A minibinder against a thioredoxin-like [2Fe-2S] ferredoxin

A methionine, set in a helical stretch just beyond a pair of cysteines, is the landmark of this site on a thioredoxin-like [2Fe-2S] ferredoxin from Peptostreptococcaceae. The binder is a helical protein of 93 residues. All structures and outcomes here are computed predictions, with no laboratory measurement behind them.

Target: MKNLNIDICCGARCTMMGAVDLLEKAESFKSVFPDDNIIVQVVPCTQECKGTKTSAAPIVTINNEKMLNATPQKVMEKMMEVLR

Starting binder: SPPSEYSSEEKKELIKEIKKLIKEVKKVIKKYEKKKKKKHSSNEMADTLVIILYNLIDFFENNEDDMDYEILRRLFKVLRRIKRKVRKLIKNM

This is the structural model for those sequences.
């Protein structure tokens, strides 16, 4: 059993840059890896993209490792790395 | 090139369309909440999408005068897309 926590920024800017696609990708992993403890959460804006406008969005954190400019492919790859 | 008057009018029309869409979004959210009570269960994705819809609505309501046309277009598309996702999830409950 592996433990994976993924926090997806649900701020408007992150959402307009594709955060819902990331959320759906992460949620799909629950059925693929039913024996692993996968926690998918949306989190409020941390303001990390505020000073860079949208250049850092969307922002995702996987097991305390922050990913800027996240894509479904990057998220999938990181989640697979954690889960094998 | 034409004066910004046309861009301002297009922006005003888009804001009007977004306000109409937000009313539709609020109706979809209300429908989900009613079905959630009736079924004594919730859909995790729908709960999350409702949170995101409220974040988008708050963003619009607090910033509409400061958004340019392209940001408003992107907001409209995302609101509509998420509304449709919630409606589909309600149907499958």
């Amino acid at each position: 059993m592996k433990n994976l926590n993924i926090d997806i920024c649900c701020g408007a800017r992150c959402t307009m840059m594709g955060a819902v696609d990331l959320l759906e990708k992460a949620e799909s992993f629950k059925s693929v890896f039913p024996d692993d403890n996968i926690i998918v959460q949306v989190v409020p804006c941390t303001q990390e993209c505020k000073g860079t406008k949208t250049s850092a969005a969307p922002i995702v954190t996987i097991n305390n490792e922050k990913m800027l400019n996240a894509t479904p492919q990057k998220v999938m790859e990181k989640m697979m790395e954690v889960l094998r | 090139s034409p004066p910004s008057e046309y861009s301002s009018e297009e922006k005003k029309e888009l804001i009007k369309e977004i306000k109409k869409l937000i009313k539709e979004v609020k109706k979809v959210i209300k429908k989900y909440e009613k079905k959630k009570k009736k079924k004594h269960s919730s859909n995790e994705m729908a709960d999350t999408l409702v949170i995101i819809l409220y974040n988008l609505i708050d963003f619009f309501e607090n910033n509409e005068d400061d958004m340019d046309y392209e940001i408003l277009r992107r907001l409209f598309k995302v609101l509509r897309r998420i509304k449709r996702k919630v409606r589909k999830l309600i149907k499958n409950m």

The methionine, target M16, initially lies against binder F59, I71, R74 and L75. The binder's second helix also runs along target C10, A12, T15, V20, L23, E27 and V42, while R81 and K85 on its third helix form salt bridges with target D21 and E24. Mutations are always in the binder. Each variant is built on and compared with the template, the best design so far.

E44F with E70N: a better binder, by prediction. E44, on the second helix, holds its negative charge close to target E27, whereas phenylalanine rests against E27 and target V40. Position 70 has no lasting contact either way. Trading repulsion for a nonpolar contact is the likely benefit, though the mutations are not tested apart. Both enter the template.

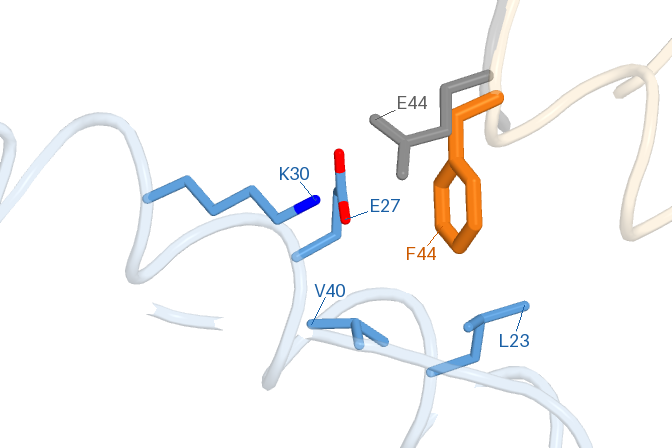
E44F beside target L23, E27, K30 and V40, with the old side chain gray, the new one orange and target residues blue. Dashes in these pictures mark polar contacts in a single prediction; some don't hold up in repeat predictions, and the text doesn't count them.

Predicted affinity following F44Q, T48I, L75R and R81S decreases sharply against the template. The model cannot place this variant reliably, so its contacts are unknown. In the template, these positions touch target E27 and V40, L23 and V42, M16, and D21, respectively. Giving up an aromatic ring and a salt bridge while putting a charge beside M16 could all contribute.

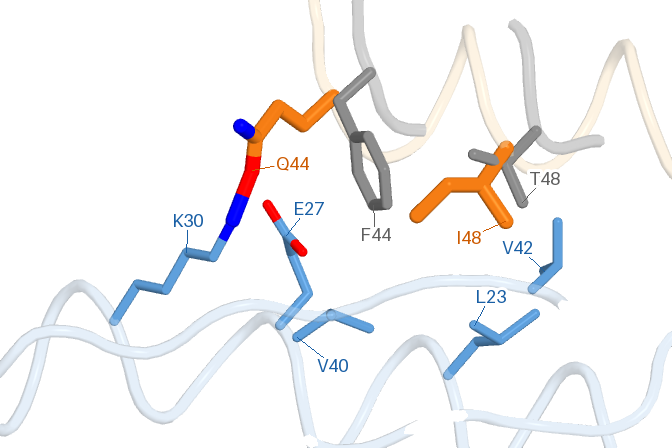
T48I and F44Q near target L23, E27, K30, V40 and V42.

Binding-wise, the variant with K11R, F44R, D66E and L75I is predicted to be badly impaired. R44 makes a hydrogen bond to the backbone of target V40, but loses the ring's packing and brings positive charge near target K30. With E27 and K30 both nearby, either charge may be awkward here. I75 still meets target M16, although binder I71 no longer does. Positions 11 and 66 stay off the interface.

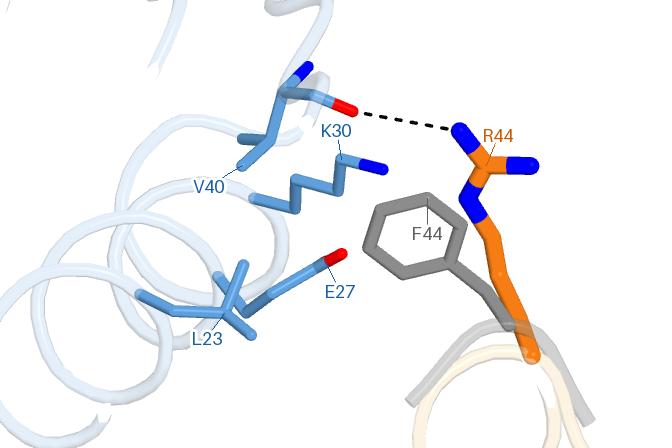
F44R near target L23, E27, K30 and V40.

In the N55L variant, the modelled association with the target is weaker than in the template. N55, on the second helix, forms a hydrogen bond with the backbone of target C10. Leucine cannot make that bond and only grazes C10, which suggests that this spot needs a polar partner.

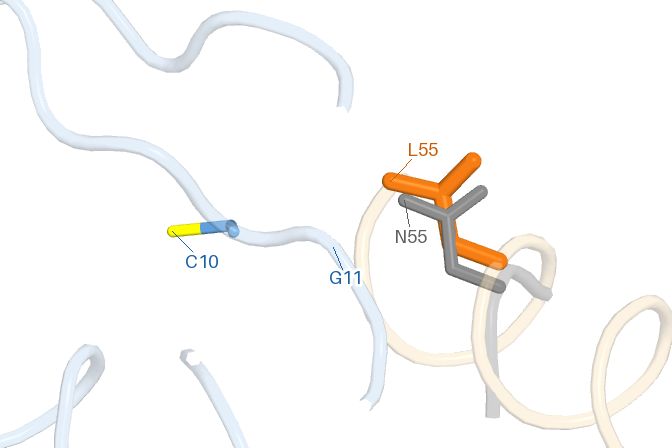
N55L beside target C10 and G11.

After I52L, the binder is expected to bind tighter. Isoleucine, midway along the second helix, contacts target C10, T15 and V20. Leucine keeps C10 and T15 and lets go of V20, while binder V78 now reaches T15. Moving the branch away from the backbone may let the helices settle better against the target. L52 joins the template.

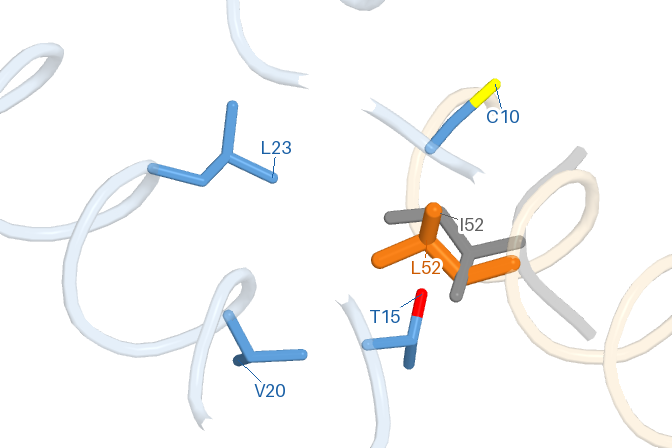
I52L among target C10, T15, V20 and L23.

With T48V, L52N, F59V and R81M, the predicted association deteriorates greatly. The binder adopts a different pose. N52 leaves target C10 and T15 to form hydrogen bonds with the backbone of target V40 and V42, and V48 only brushes that strand. V59 trades target A12 and M16 for T15, and M81 lies against target E27 with the D21 salt bridge gone. The new hydrogen bonds apparently do not repay the loss of the original fit.

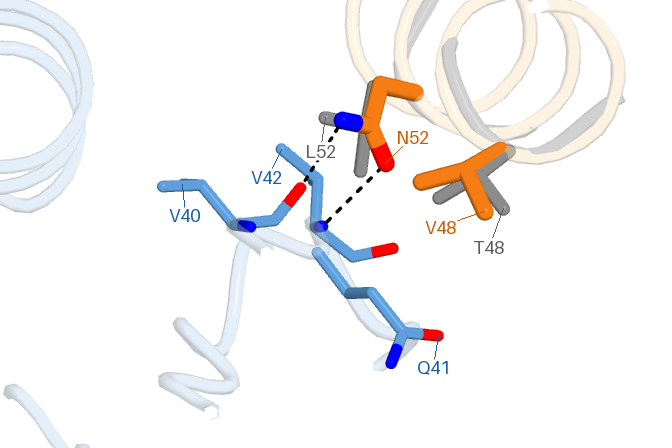
L52N and T48V near target V40, Q41 and V42, with the template laid onto the variant's pose.

F44L with L52I: a much worse binder, by prediction. The ring at 44 spans target L23, E27 and V40, but leucine makes no lasting contact, so nonpolar character alone seems insufficient. I52 retains target C10 and T15, while binder V78 loses T15 and binder K85 no longer packs against target E24. The return to isoleucine undoes an earlier gain and probably shares the cost.

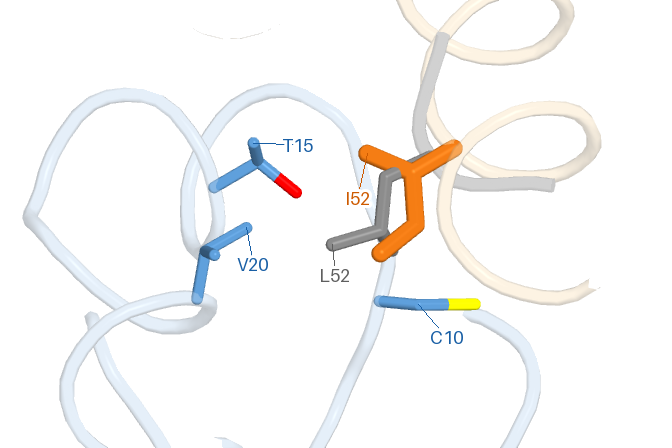
L52I near target C10, T15 and V20.

Computed affinity following L56I and F59D decreases relative to the template. I56 meets target A12 and T15 just as leucine does. D59 keeps A12 but loses the ring's contact with target M16, and binder R74 picks up target M17. A short, charged side chain beside methionine is a plausible cause, though L56I may contribute.

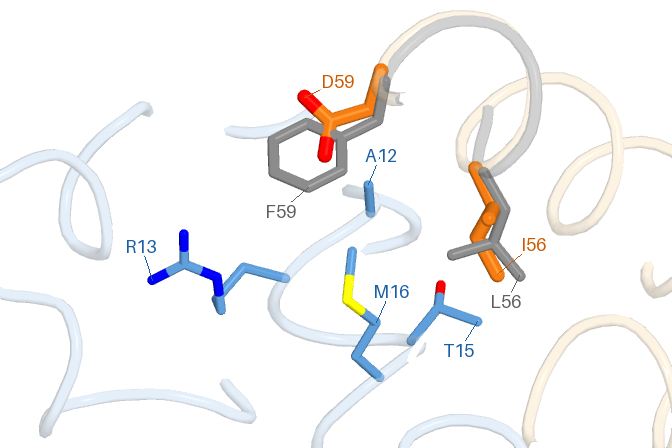
L56I and F59D near target A12, R13, T15 and M16.

Binding-wise, the variant with A46G, T48A, L52M and I71D is predicted to be improved. The long, flexible M52 keeps target C10 and T15 and extends to A19 and L23. A48 gives up L23 but stays against target V42, perhaps leaving room for the methionine. Binder F44 gains target Q41, and binder I51 gains C10.

D71 retains only a faint touch of target M16, binder R74 loses its hydrogen bond to the M16 backbone while gaining M17, and position 46 stays off the interface. No single mutation can be credited, and all four pass into the template.

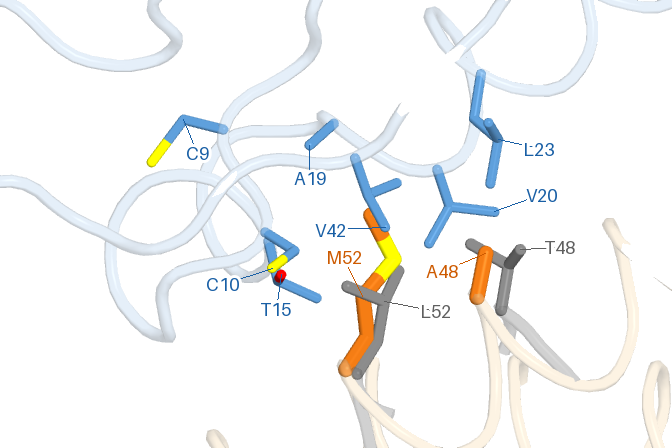
L52M and T48A among target C9, C10, T15, A19, V20, L23 and V42.

In the K91G variant, modelled binding is about as strong as in the template. This position, near the end of the third helix, has no lasting target contact as either residue. The template keeps K91.

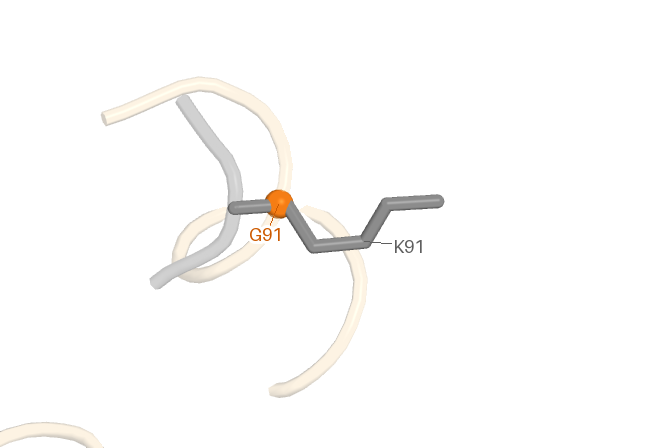
K91G, with no target residue close enough to be drawn.

After A48V and L56R, the binder is expected to bind far more loosely. No dependable pose emerges. In the template, A48 sits against target V42, and L56 nestles among target A12, T15 and M16. Arginine would bring charge into that largely nonpolar patch, and valine might crowd the strand, but neither idea can be checked against contacts.

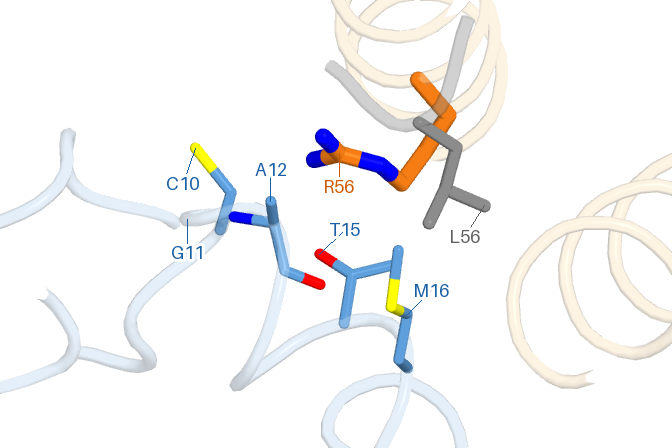
L56R near target C10, G11, A12, T15 and M16.

With F44S, L49V, M52N and V78L, the computed association deteriorates markedly. S44 merely skims target E27, and V49 nearly loses target V20. N52 forms a hydrogen bond with target T15 and touches C10 and V20, but gives up A19 and L23. L78 keeps T15 and M16, and binder A48 gains L23, while binder F59 and R74 both lose M16 and F59 also loses R13. Shorter side chains along the second helix probably leave too little nonpolar contact.

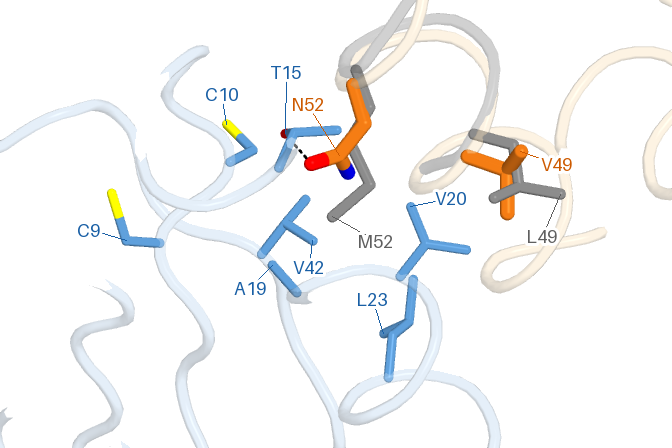
M52N and L49V near target C9, C10, T15, A19, V20, L23 and V42.

L49Y, I51K, F59V and D71G: essentially no change in predicted binding. Y49 exchanges contact with target V20 for a hydrogen bond to target E24. K51 loses target C10, V59 keeps only target A12, and G71 remains marginal at target M16. Meanwhile binder M52 gains V20, and binder R74 regains its hydrogen bond to the M16 backbone. Gains may offset losses, and the ring at 59 appears dispensable in this combination. The template stays as it is.

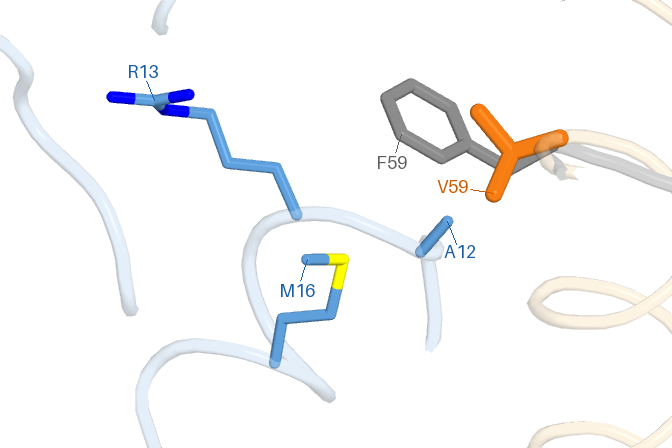
F59V near target A12, R13 and M16.

Predicted affinity following F44Y, A48M, L56F and D71A decreases steeply against the template. Y44 only grazes target E27 and K30, while M48 spreads over target L23, V40, Q41 and V42, much of the surface F44 had covered. F56 keeps leucine's partners, and A71 remains peripheral. Binder I51 gains V42, but binder M52 loses target T15 and binder F59 loses target R13 and M16. The added bulk may be pushing neighbors out of place.

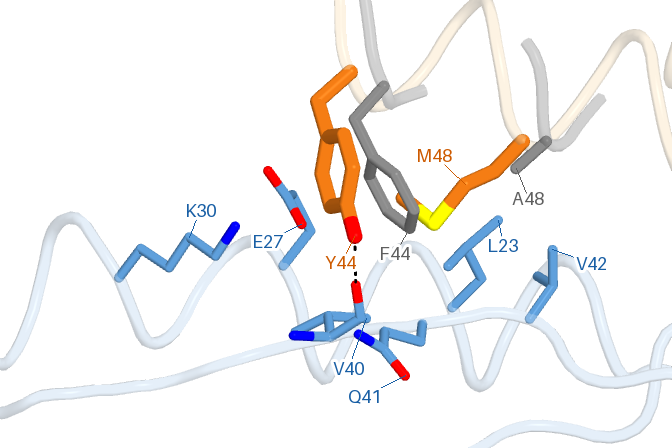
F44Y and A48M near target L23, E27, K30, V40, Q41 and V42.

Binding-wise, the variant with D58S and N62E is predicted to be about unchanged. Both positions are on the second helix, but neither engages the target before or after. Neither mutation is kept.

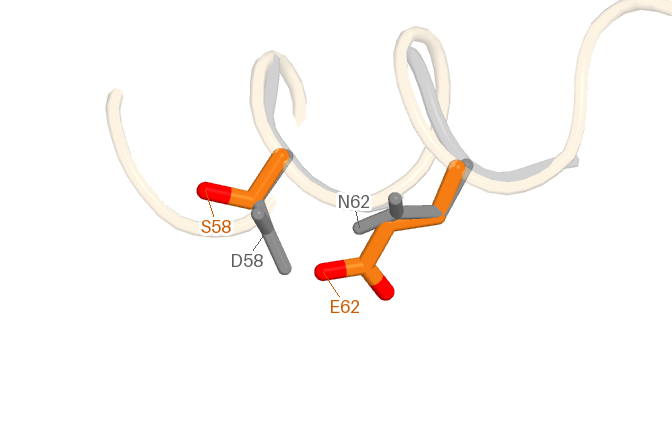
D58S and N62E, with no target residue near enough to be shown.

In the variant with I51F, L56Y, F59K and K85H, modelled binding is far weaker than in the template. Its placement is too uncertain to read contacts. In the template, I51 touches target C10, L56 and F59 cover target A12 and M16, and K85 pairs with target E24. Crowding by larger rings, a lysine near target R13 and loss of the salt bridge are all possible causes.

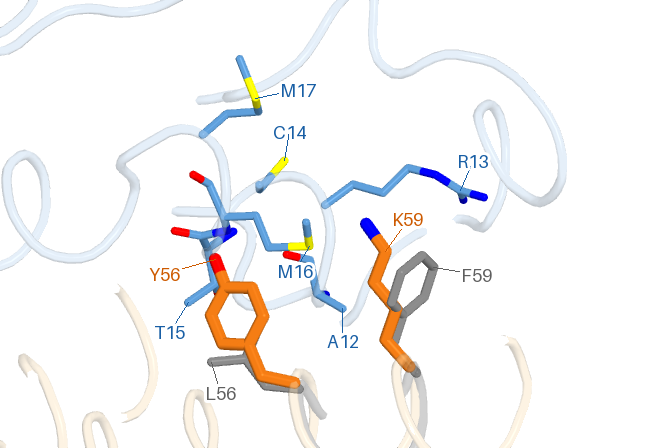
L56Y and F59K near target A12, R13, C14, T15, M16 and M17, with the variant laid onto the template's pose.

The best design overall carries E44F, A46G, T48A, I52M, E70N and I71D. It is predicted to bind far better than the starting binder, with a confidently modelled interface.

Final binder: SPPSEYSSEEKKELIKEIKKLIKEVKKVIKKYEKKKKKKHSSNFMGDALVIMLYNLIDFFENNEDDMDYNDLRRLFKVLRRIKRKVRKLIKNM

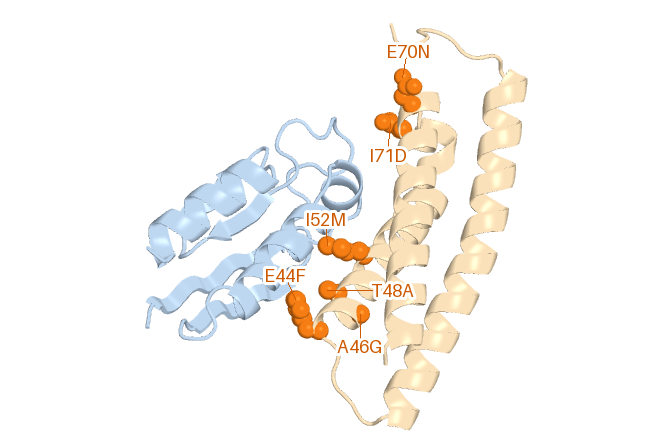
The final complex, with the target pale blue, the binder pale orange and side chains that differ from the start as orange spheres.

For this target, the predictions favor a nonpolar stripe along the binder's second helix. It has phenylalanine at 44 over target L23, E27, V40 and Q41, alanine at 48 against V42, and methionine at 52 reaching from C10 and T15 to A19 and L23. Leucine at 52 also does better than isoleucine. Asparagine at 55 supplies a hydrogen bond to the target C10 backbone. Binder L56, F59, R74, L75 and V78 surround target M16, with some latitude at 59. Binder M45, L49 and I82 cover the target helix around V20 and L23, and R81 and K85 pair with target D21 and E24, though these roles are not tested singly.

The predictions argue against leucine at 55 and, from combined mutations only, against charged or smaller residues or tyrosine at 44, asparagine at 52, arginine or aromatic rings at 56, and charge at 59. Mutations at 58, 62 and 91, away from the contact surface, make little predicted difference.